The surface covered by this nanobody was a patch of β-strands and adjoining loops on a C-type lysozyme inhibitor domain-containing protein from Alphaproteobacteria. All structures and outcomes below were computed, not measured.

Target: MSGFAAVALMLGLGLPAAANAEGARIVFDCTGADGTITRFVVAPVETDATGKGPIRVIFSGKTYDGVAASNRGPFQFGTEAEHFALLIEGEADGGGLKAQLHHATATASTLTPFTCETDI

Starting binder: EVQLVESGGGLVRAGGSLRLSCAASLRSPSLSIVAMGWFRQDPGKEREFVAAIFRRSGRTSYPDSVKGRFTISKDNARNAVYLQMNNLKPEDTAVYYCAVYVWDIVTDEIYRYWGQGTQVTVSS

Modelled complex:
Amino acid sequence: MSGFAAVALMLGLGLPAAANAEGARIVFDCTGADGTITRFVVAPVETDATGKGPIRVIFSGKTYDGVAASNRGPFQFGTEAEHFALLIEGEADGGGLKAQLHHATATASTLTPFTCETDI
Amino acid sequence: EVQLVESGGGLVRAGGSLRLSCAASLRSPSLSIVAMGWFRQDPGKEREFVAAIFRRSGRTSYPDSVKGRFTISKDNARNAVYLQMNNLKPEDTAVYYCAVYVWDIVTDEIYRYWGQGTQVTVSS
């Protein structure tokens, strides 16, 4: 049964998942008005060619589940109790990206402006 | 893990200029500099942002209070940042702190480190 030897080798060929496992991370380094620099790492989970779909966001030392509307956002993430949306608004004067972080809880909602850089 | 060495402070008359310098030493290969900057502080108050520069792009940021008078620049080879302060005013009197933002690949977080500060005094 020569096919069994080929089948055993095919287990090693498994998943083109190695190519799929790298969905490109998008890193935003954002400056607030107070000079604080905050990193948002947007990691695709299962996004389409435009970047729409499930994501994971690393922010403030925590990892959140979320969803992207495109590879330029909006990126929505958080929990039932604490919601974030990172909104990319366009290019800033002198370079970088104008952005806002919407942060919402049961009792409060804020918009924090940022100017961001991305490594892509 | 990170050392910052600041210099260039002193006493200057209003309308004068000073140039501050700061060099960063990183002691771990897991760290990389994202940005460097300057803050200032009066006694009993919170540190106030003065200037920042991104290492890779060179993009700068300033609050309105110093825009047009202060210029931040970098020397990536030395991990250094400079603050040129022109047309100094008595209200610019403060302790100036260098700051460096480093990314740690192991923790995947950005950390901010401070220098010891250098006094700038602007007399009228």

Numbering runs sequentially along each chain, without an antibody scheme. Initially, the binder's CDR1 touched target Asp29, its CDR2 met Glu117, and its CDR3 lay across Ile37 and Arg39. Each round was compared with the template, the best design so far. Substitutions always refer to the binder.

## Round 1

With p.Phe54Asn and p.Arg59Gln in CDR2 and p.Trp103Gln in CDR3, predicted engagement faded sharply. The template's Phe54 had packed against target Asp29, Ile37 and Glu117, its Arg59 had formed a salt bridge with Glu117, and its Trp103 had rested on Arg39. The variant could not be placed reliably, leaving the three effects unresolved.

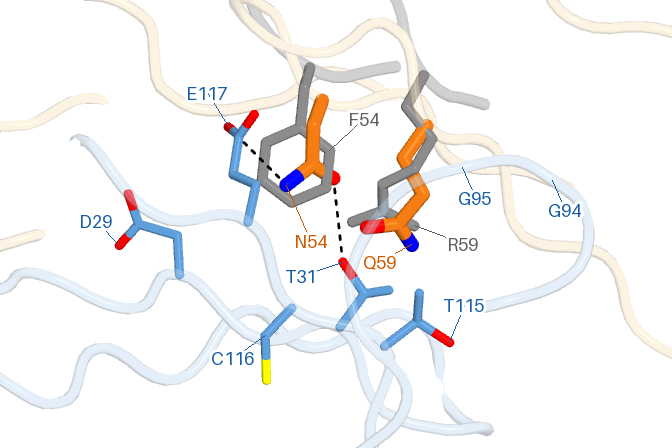
The p.Arg59Gln and p.Phe54Asn sites near target Asp29 and Glu117, with old side chains gray, new ones orange and target residues blue. In every panel, a dashed line is a polar contact in that particular model; a bond that most other predictions lack is treated as absent in the text.

## Round 2

Together, p.Phe54Leu and p.Tyr101Asp greatly decreased predicted affinity. In CDR3, Tyr101 had hydrogen-bonded to the backbone of target Gly35 and packed against Ile37. Both substitutions removed aromatic rings beside Ile37, but no dependable complex emerged to show which mattered.

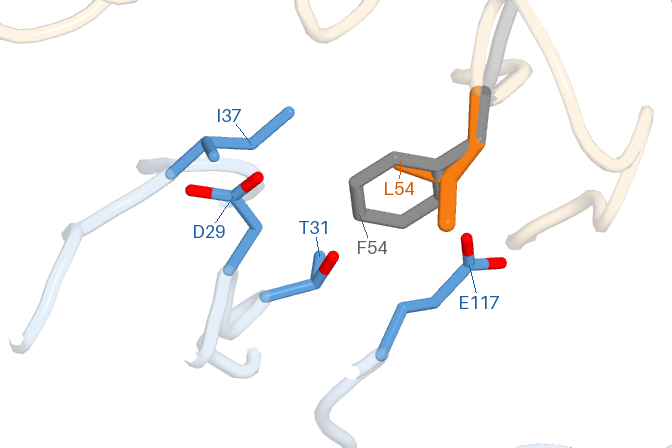
The p.Phe54Leu site, overlaid on the earlier pose, with target Asp29, Thr31, Ile37 and Glu117.

## Round 3

The combination of p.Ser57Arg, p.Ser61Asn and p.Tyr101Arg was probably far looser than the template. In CDR2, Ser57 had hydrogen-bonded to target Glu117, while Ser61 had no stable contact. Two long, charged side chains may have been hard to accommodate, although the pose was too uncertain to tell.

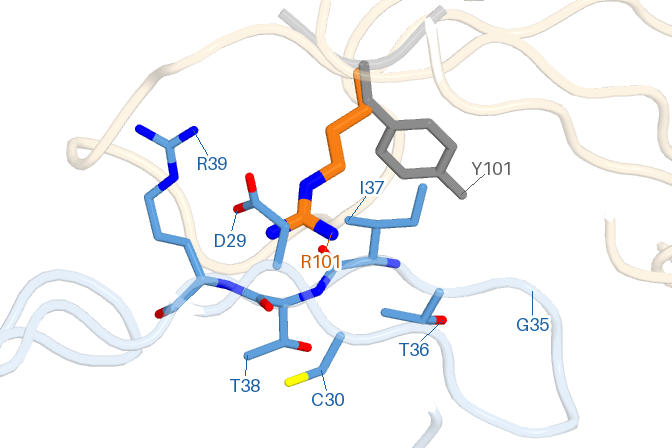
The p.Tyr101Arg site, overlaid on the earlier pose, with target Gly35, Ile37 and Arg39.

## Round 4

After p.Asp108Gly in CDR3, binding was expected to increase greatly. A salt bridge to target Arg25 gave way to a backbone-to-backbone hydrogen bond with target Gly61. Binder Phe54 also gained packing against Thr31, Trp103 against Val41, and Glu109 against Ser60. Exposed salt bridges often contribute little, and this one may have held the loop away from a closer fit. The variant became the template.

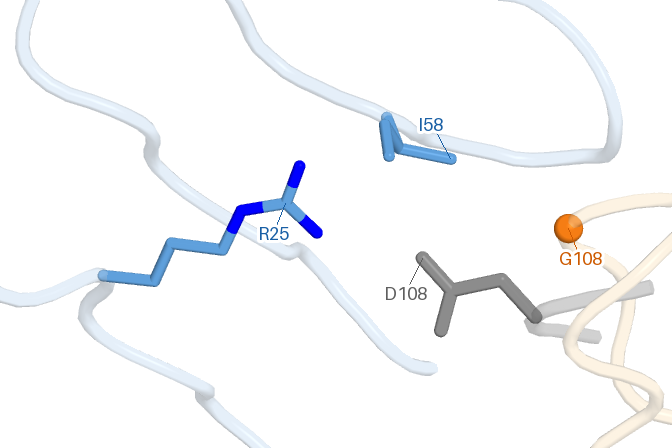
The p.Asp108Gly site with target Arg25 and Ile58.

## Round 5

Carrying p.Phe54Asn, p.Arg59Lys and p.Glu109Phe, the binder was predicted to underperform the template badly. Lysine preserved the positive charge that had paired with target Glu117, but asparagine offered less nonpolar surface at 54, and a ring replaced the glutamate lying against target Ser60 and Gly61. No trustworthy pose was available to separate these effects.

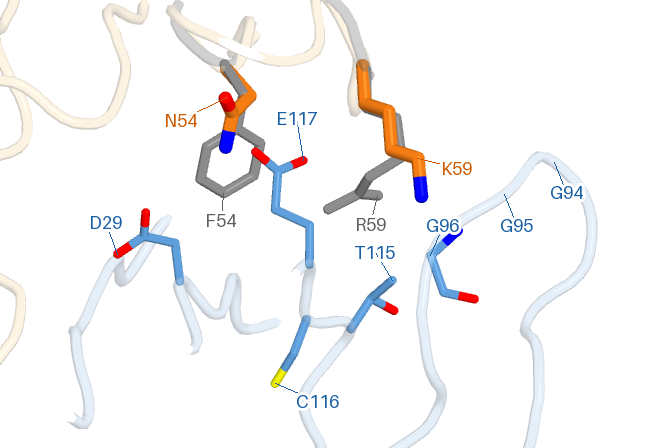
The p.Arg59Lys and p.Phe54Asn sites, overlaid on the earlier pose, with target Asp29, Gly95 and Glu117.

## Round 6

Engagement likely weakened greatly with p.Ser61Tyr, p.Gly108Gln and p.Ile110Ser. Tyr61 gained packing against target Thr31 and Thr115 and a hydrogen bond to Glu117. However, the backbone bond from 108 to target Gly61 disappeared. Where CDR3's Ile110 had covered target Ile37, Thr38 and Arg39, serine only grazed Arg39. The CDR3 losses apparently outweighed the tyrosine's gains.

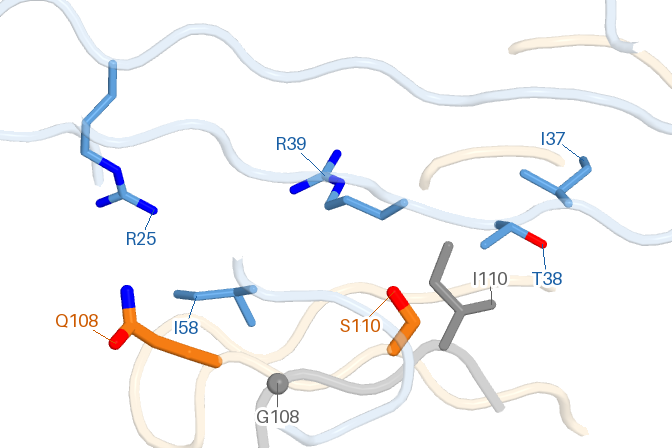
The p.Gly108Gln and p.Ile110Ser sites with target Arg25, Ile37, Thr38, Arg39 and Ile58.

## Round 7

Introducing p.Val34Arg in CDR1 with p.Phe54Met lowered predicted affinity steeply. Both original residues had packed against target Asp29. Arginine might seem a natural partner for that aspartate, but no credible pose supported the pairing.

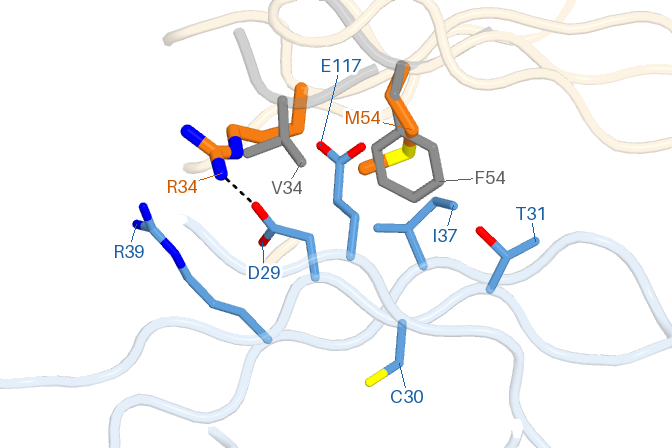
The p.Phe54Met and p.Val34Arg sites with target Asp29, Thr31, Ile37 and Arg39.

## Round 8

The pair p.Phe54Leu and p.Arg59Ile was probably tighter than the template. Leu54 kept contact with target Thr31 and Glu117 but released Asp29 and Ile37. Ile59 gave up the salt bridge and packed against Gly95, Gly96, Thr115 and Glu117. Binder Arg56 gained a salt bridge to Asp29, and Ala35 reached Ile37. Compact hydrophobic side chains may have seated CDR2 better, though neither was tested alone. Both were carried forward.

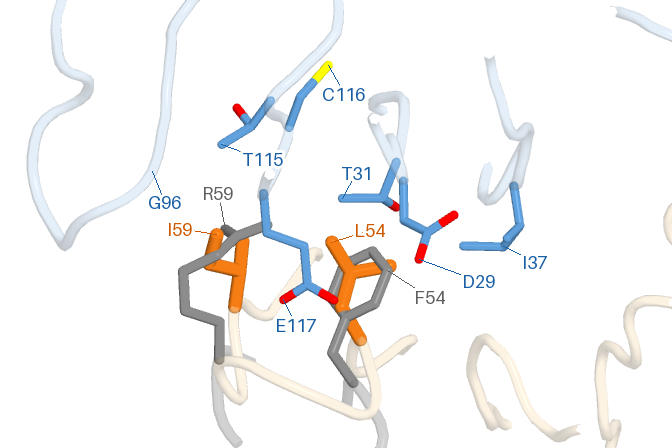
The p.Arg59Ile and p.Phe54Leu sites with target Thr31, Gly96, Thr115 and Glu117.

## Round 9

With p.Leu54Ser, p.Ile59Arg and p.Tyr101Asn, binding was expected to fall far below the template's. The arginine that once paired with target Glu117 returned, while the side chains covering Thr31 and Ile37 shrank to small polar ones. Lost packing was a plausible cause, but the binder's position remained uncertain.

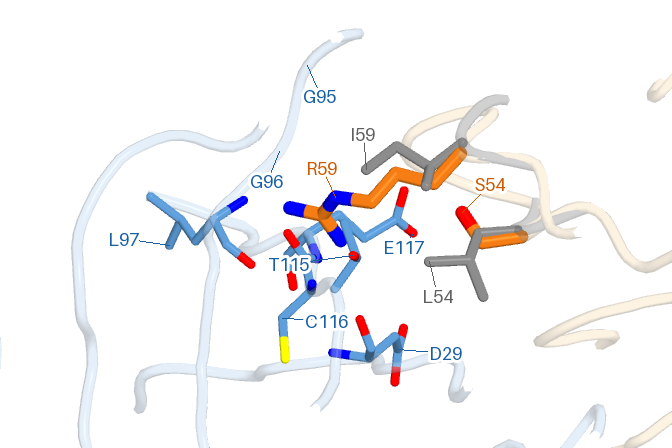
The p.Ile59Arg and p.Leu54Ser sites, overlaid on the earlier pose, with target Asp29, Gly96 and Glu117.

## Round 10

A binder bearing p.Tyr101Asp, p.Val106Leu and p.Gly108Gln fell far short of the template in predicted binding. The pose shifted, and Asp101 formed a salt bridge with target Arg72 in place of the Gly35 and Ile37 contacts. Position 108 lost its backbone bond, while 106 in CDR3 had no persistent contact before or after. Packing against target Ala33, Thr31 and Thr115 also vanished, so the new charge pair came with a broadly disrupted interface.

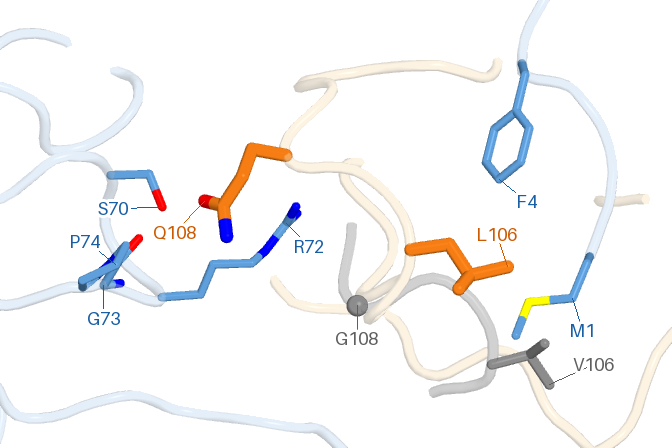
The p.Gly108Gln and p.Val106Leu sites, with the old binder overlaid on the new pose, near target Ser70, Arg72 and Pro74.

## Round 11

For p.Leu54Tyr, p.Ile59Gln and p.Tyr101Met, modelled engagement dropped sharply. These altered the residues packed against target Thr31, Thr115 and Ile37, respectively, adding polar groups at both CDR2 sites. Without a convincing pose, contacts could not explain the loss.

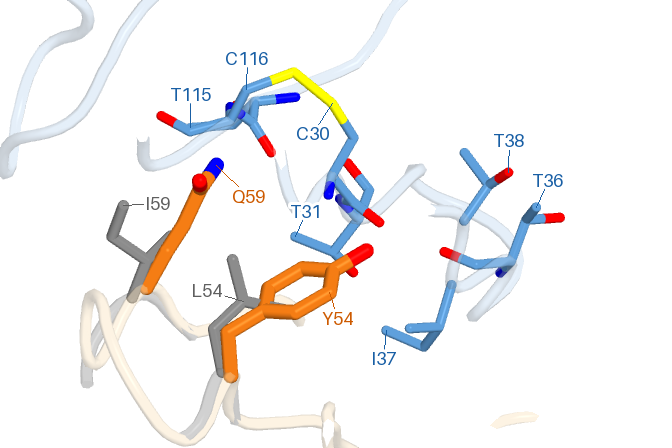
The p.Leu54Tyr and p.Ile59Gln sites, overlaid on the earlier pose, with target Thr31, Ile37 and Thr115.

## Round 12

On its own, p.Val34Arg greatly reduced predicted affinity, and the binder again found no reliable placement. Valine had packed against target Asp29, with hydrophobic Ile37 and positive Arg39 nearby. Arginine was presumably too long or too charged for that space, which might also account for round 7.

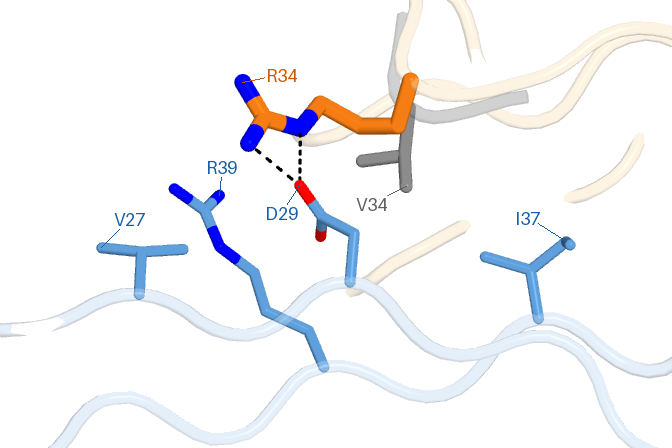
The p.Val34Arg site with target Val27, Asp29, Ile37 and Arg39.

## Round 13

The single substitution p.Tyr101Asp was probably indistinguishable from the template. Asp101 still touched target Ile37 but lost the hydrogen bond to Gly35. Binder Arg112 bonded to that backbone instead, and Val34 reached Ile37, while a few CDR2 contacts lapsed. Neighbours apparently compensated, suggesting that the losses in rounds 2 and 10 depended on the surrounding sequence. The template kept its tyrosine.

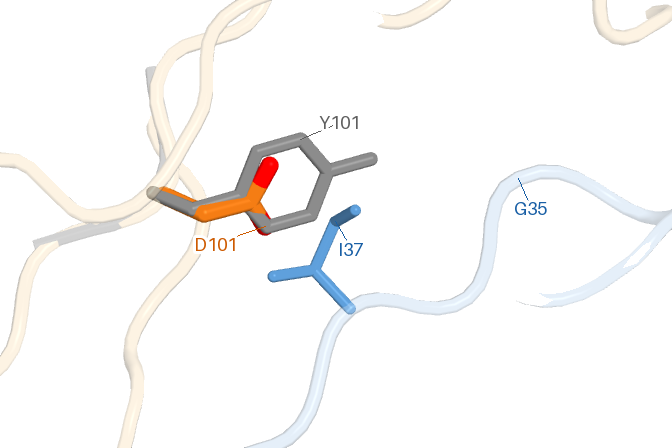
The p.Tyr101Asp site with target Gly35 and Ile37.

## Round 14

Once p.Ile59Asn and p.Tyr101Asn were combined, binding was expected to decrease greatly. Asn101 touched target Ile37, with the same compensating contacts as in round 13. Asn59, however, only skimmed Gly95, Gly96 and Glu117, and binder Leu54 lost Thr31. This pointed toward poorer packing at 59, without isolating it.

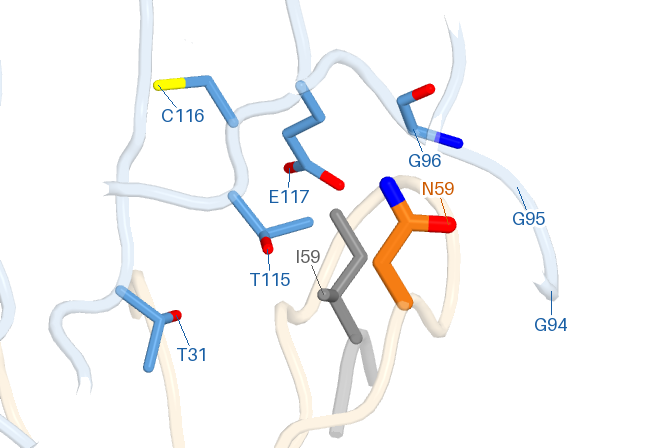
The p.Ile59Asn site with target Gly95, Gly96, Thr115 and Glu117.

## Round 15

With p.Val34Ile, p.Ile59Gly and p.Trp103Tyr, the binder was predicted to underperform the template. Ile34 only brushed target Asp29 and Ile37, Gly59 lacked a side chain to cover Gly95 and Gly96, and Tyr103 kept Arg39 but lost Val41. The Arg56 salt bridge and the backbone bond at 108 also disappeared. New packing by Leu54 against target Thr115 and Cys116 apparently did not make up the difference.

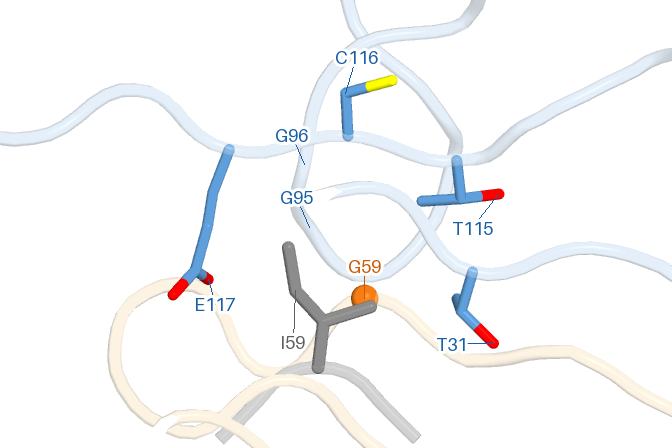
The p.Ile59Gly site with target Gly95, Gly96, Thr115 and Glu117.

## Round 16

Engagement likely intensified with p.Val34Ile, p.Gly108Gln and p.Ile110Val. Ile34 added target Ile37 to the Asp29 contact. Gln108 packed against Ile58 and, unlike in rounds 6 and 10, retained the backbone bond to Gly61. Val110 kept only Thr38. The added packing may have outweighed that smaller footprint, though no single substitution could be credited. All three were kept.

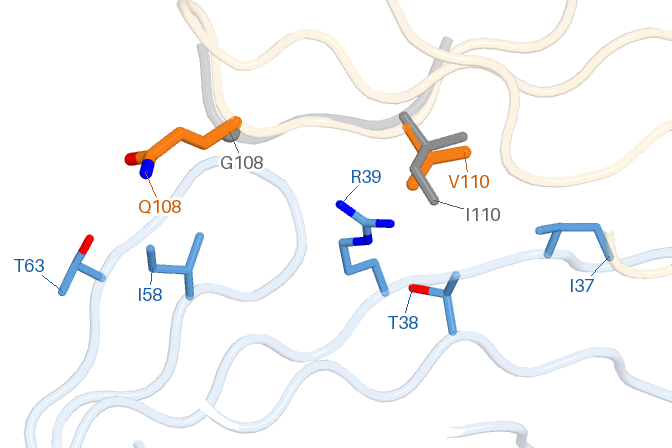
The p.Gly108Gln and p.Ile110Val sites with target Thr38, Arg39 and Ile58.

## What the target wants

The round 16 design was the best overall, with a confidently modelled interface and predicted binding far above that of the starting binder.

Final binder: EVQLVESGGGLVRAGGSLRLSCAASLRSPSLSIIAMGWFRQDPGKEREFVAAILRRSGITSYPDSVKGRFTISKDNARNAVYLQMNNLKPEDTAVYYCAVYVWDIVTQEVYRYWGQGTQVTVSS

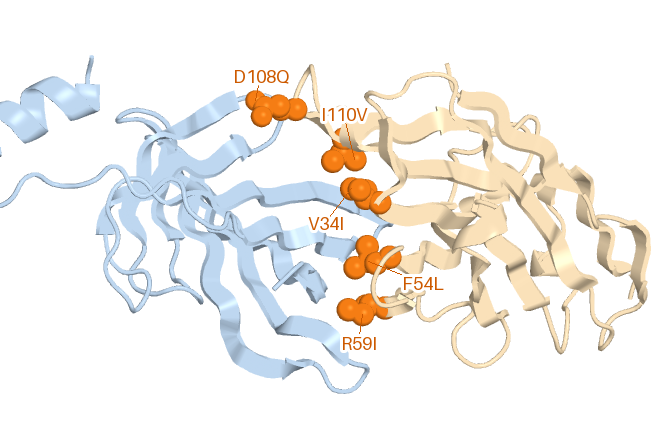
The final complex, with the target pale blue, the binder pale orange and side chains differing from the start as orange spheres.

In CDR1 and CDR2, the predictions favored aliphatic side chains: isoleucine or valine at 34 against target Asp29, and leucine at 54 paired with isoleucine at 59 over Thr31, Gly95, Gly96, Thr115 and Glu117. Binder Arg56 and Ser57 supplied hydrogen bonds to Glu117.

In CDR3, they favored glycine or glutamine at 108, provided the backbone bond to target Gly61 survived. The best designs kept Trp103 against target Arg39 and Val41, and a branched hydrophobic residue at 110 against Thr38. Position 101 accepted tyrosine or, in one setting, aspartate.

The predictions argued against arginine at 34 and aspartate at 108 and, less directly, against small polar residues at 54, 59 and 110. Overall, they favored close packing and backbone hydrogen bonds over preserving salt bridges.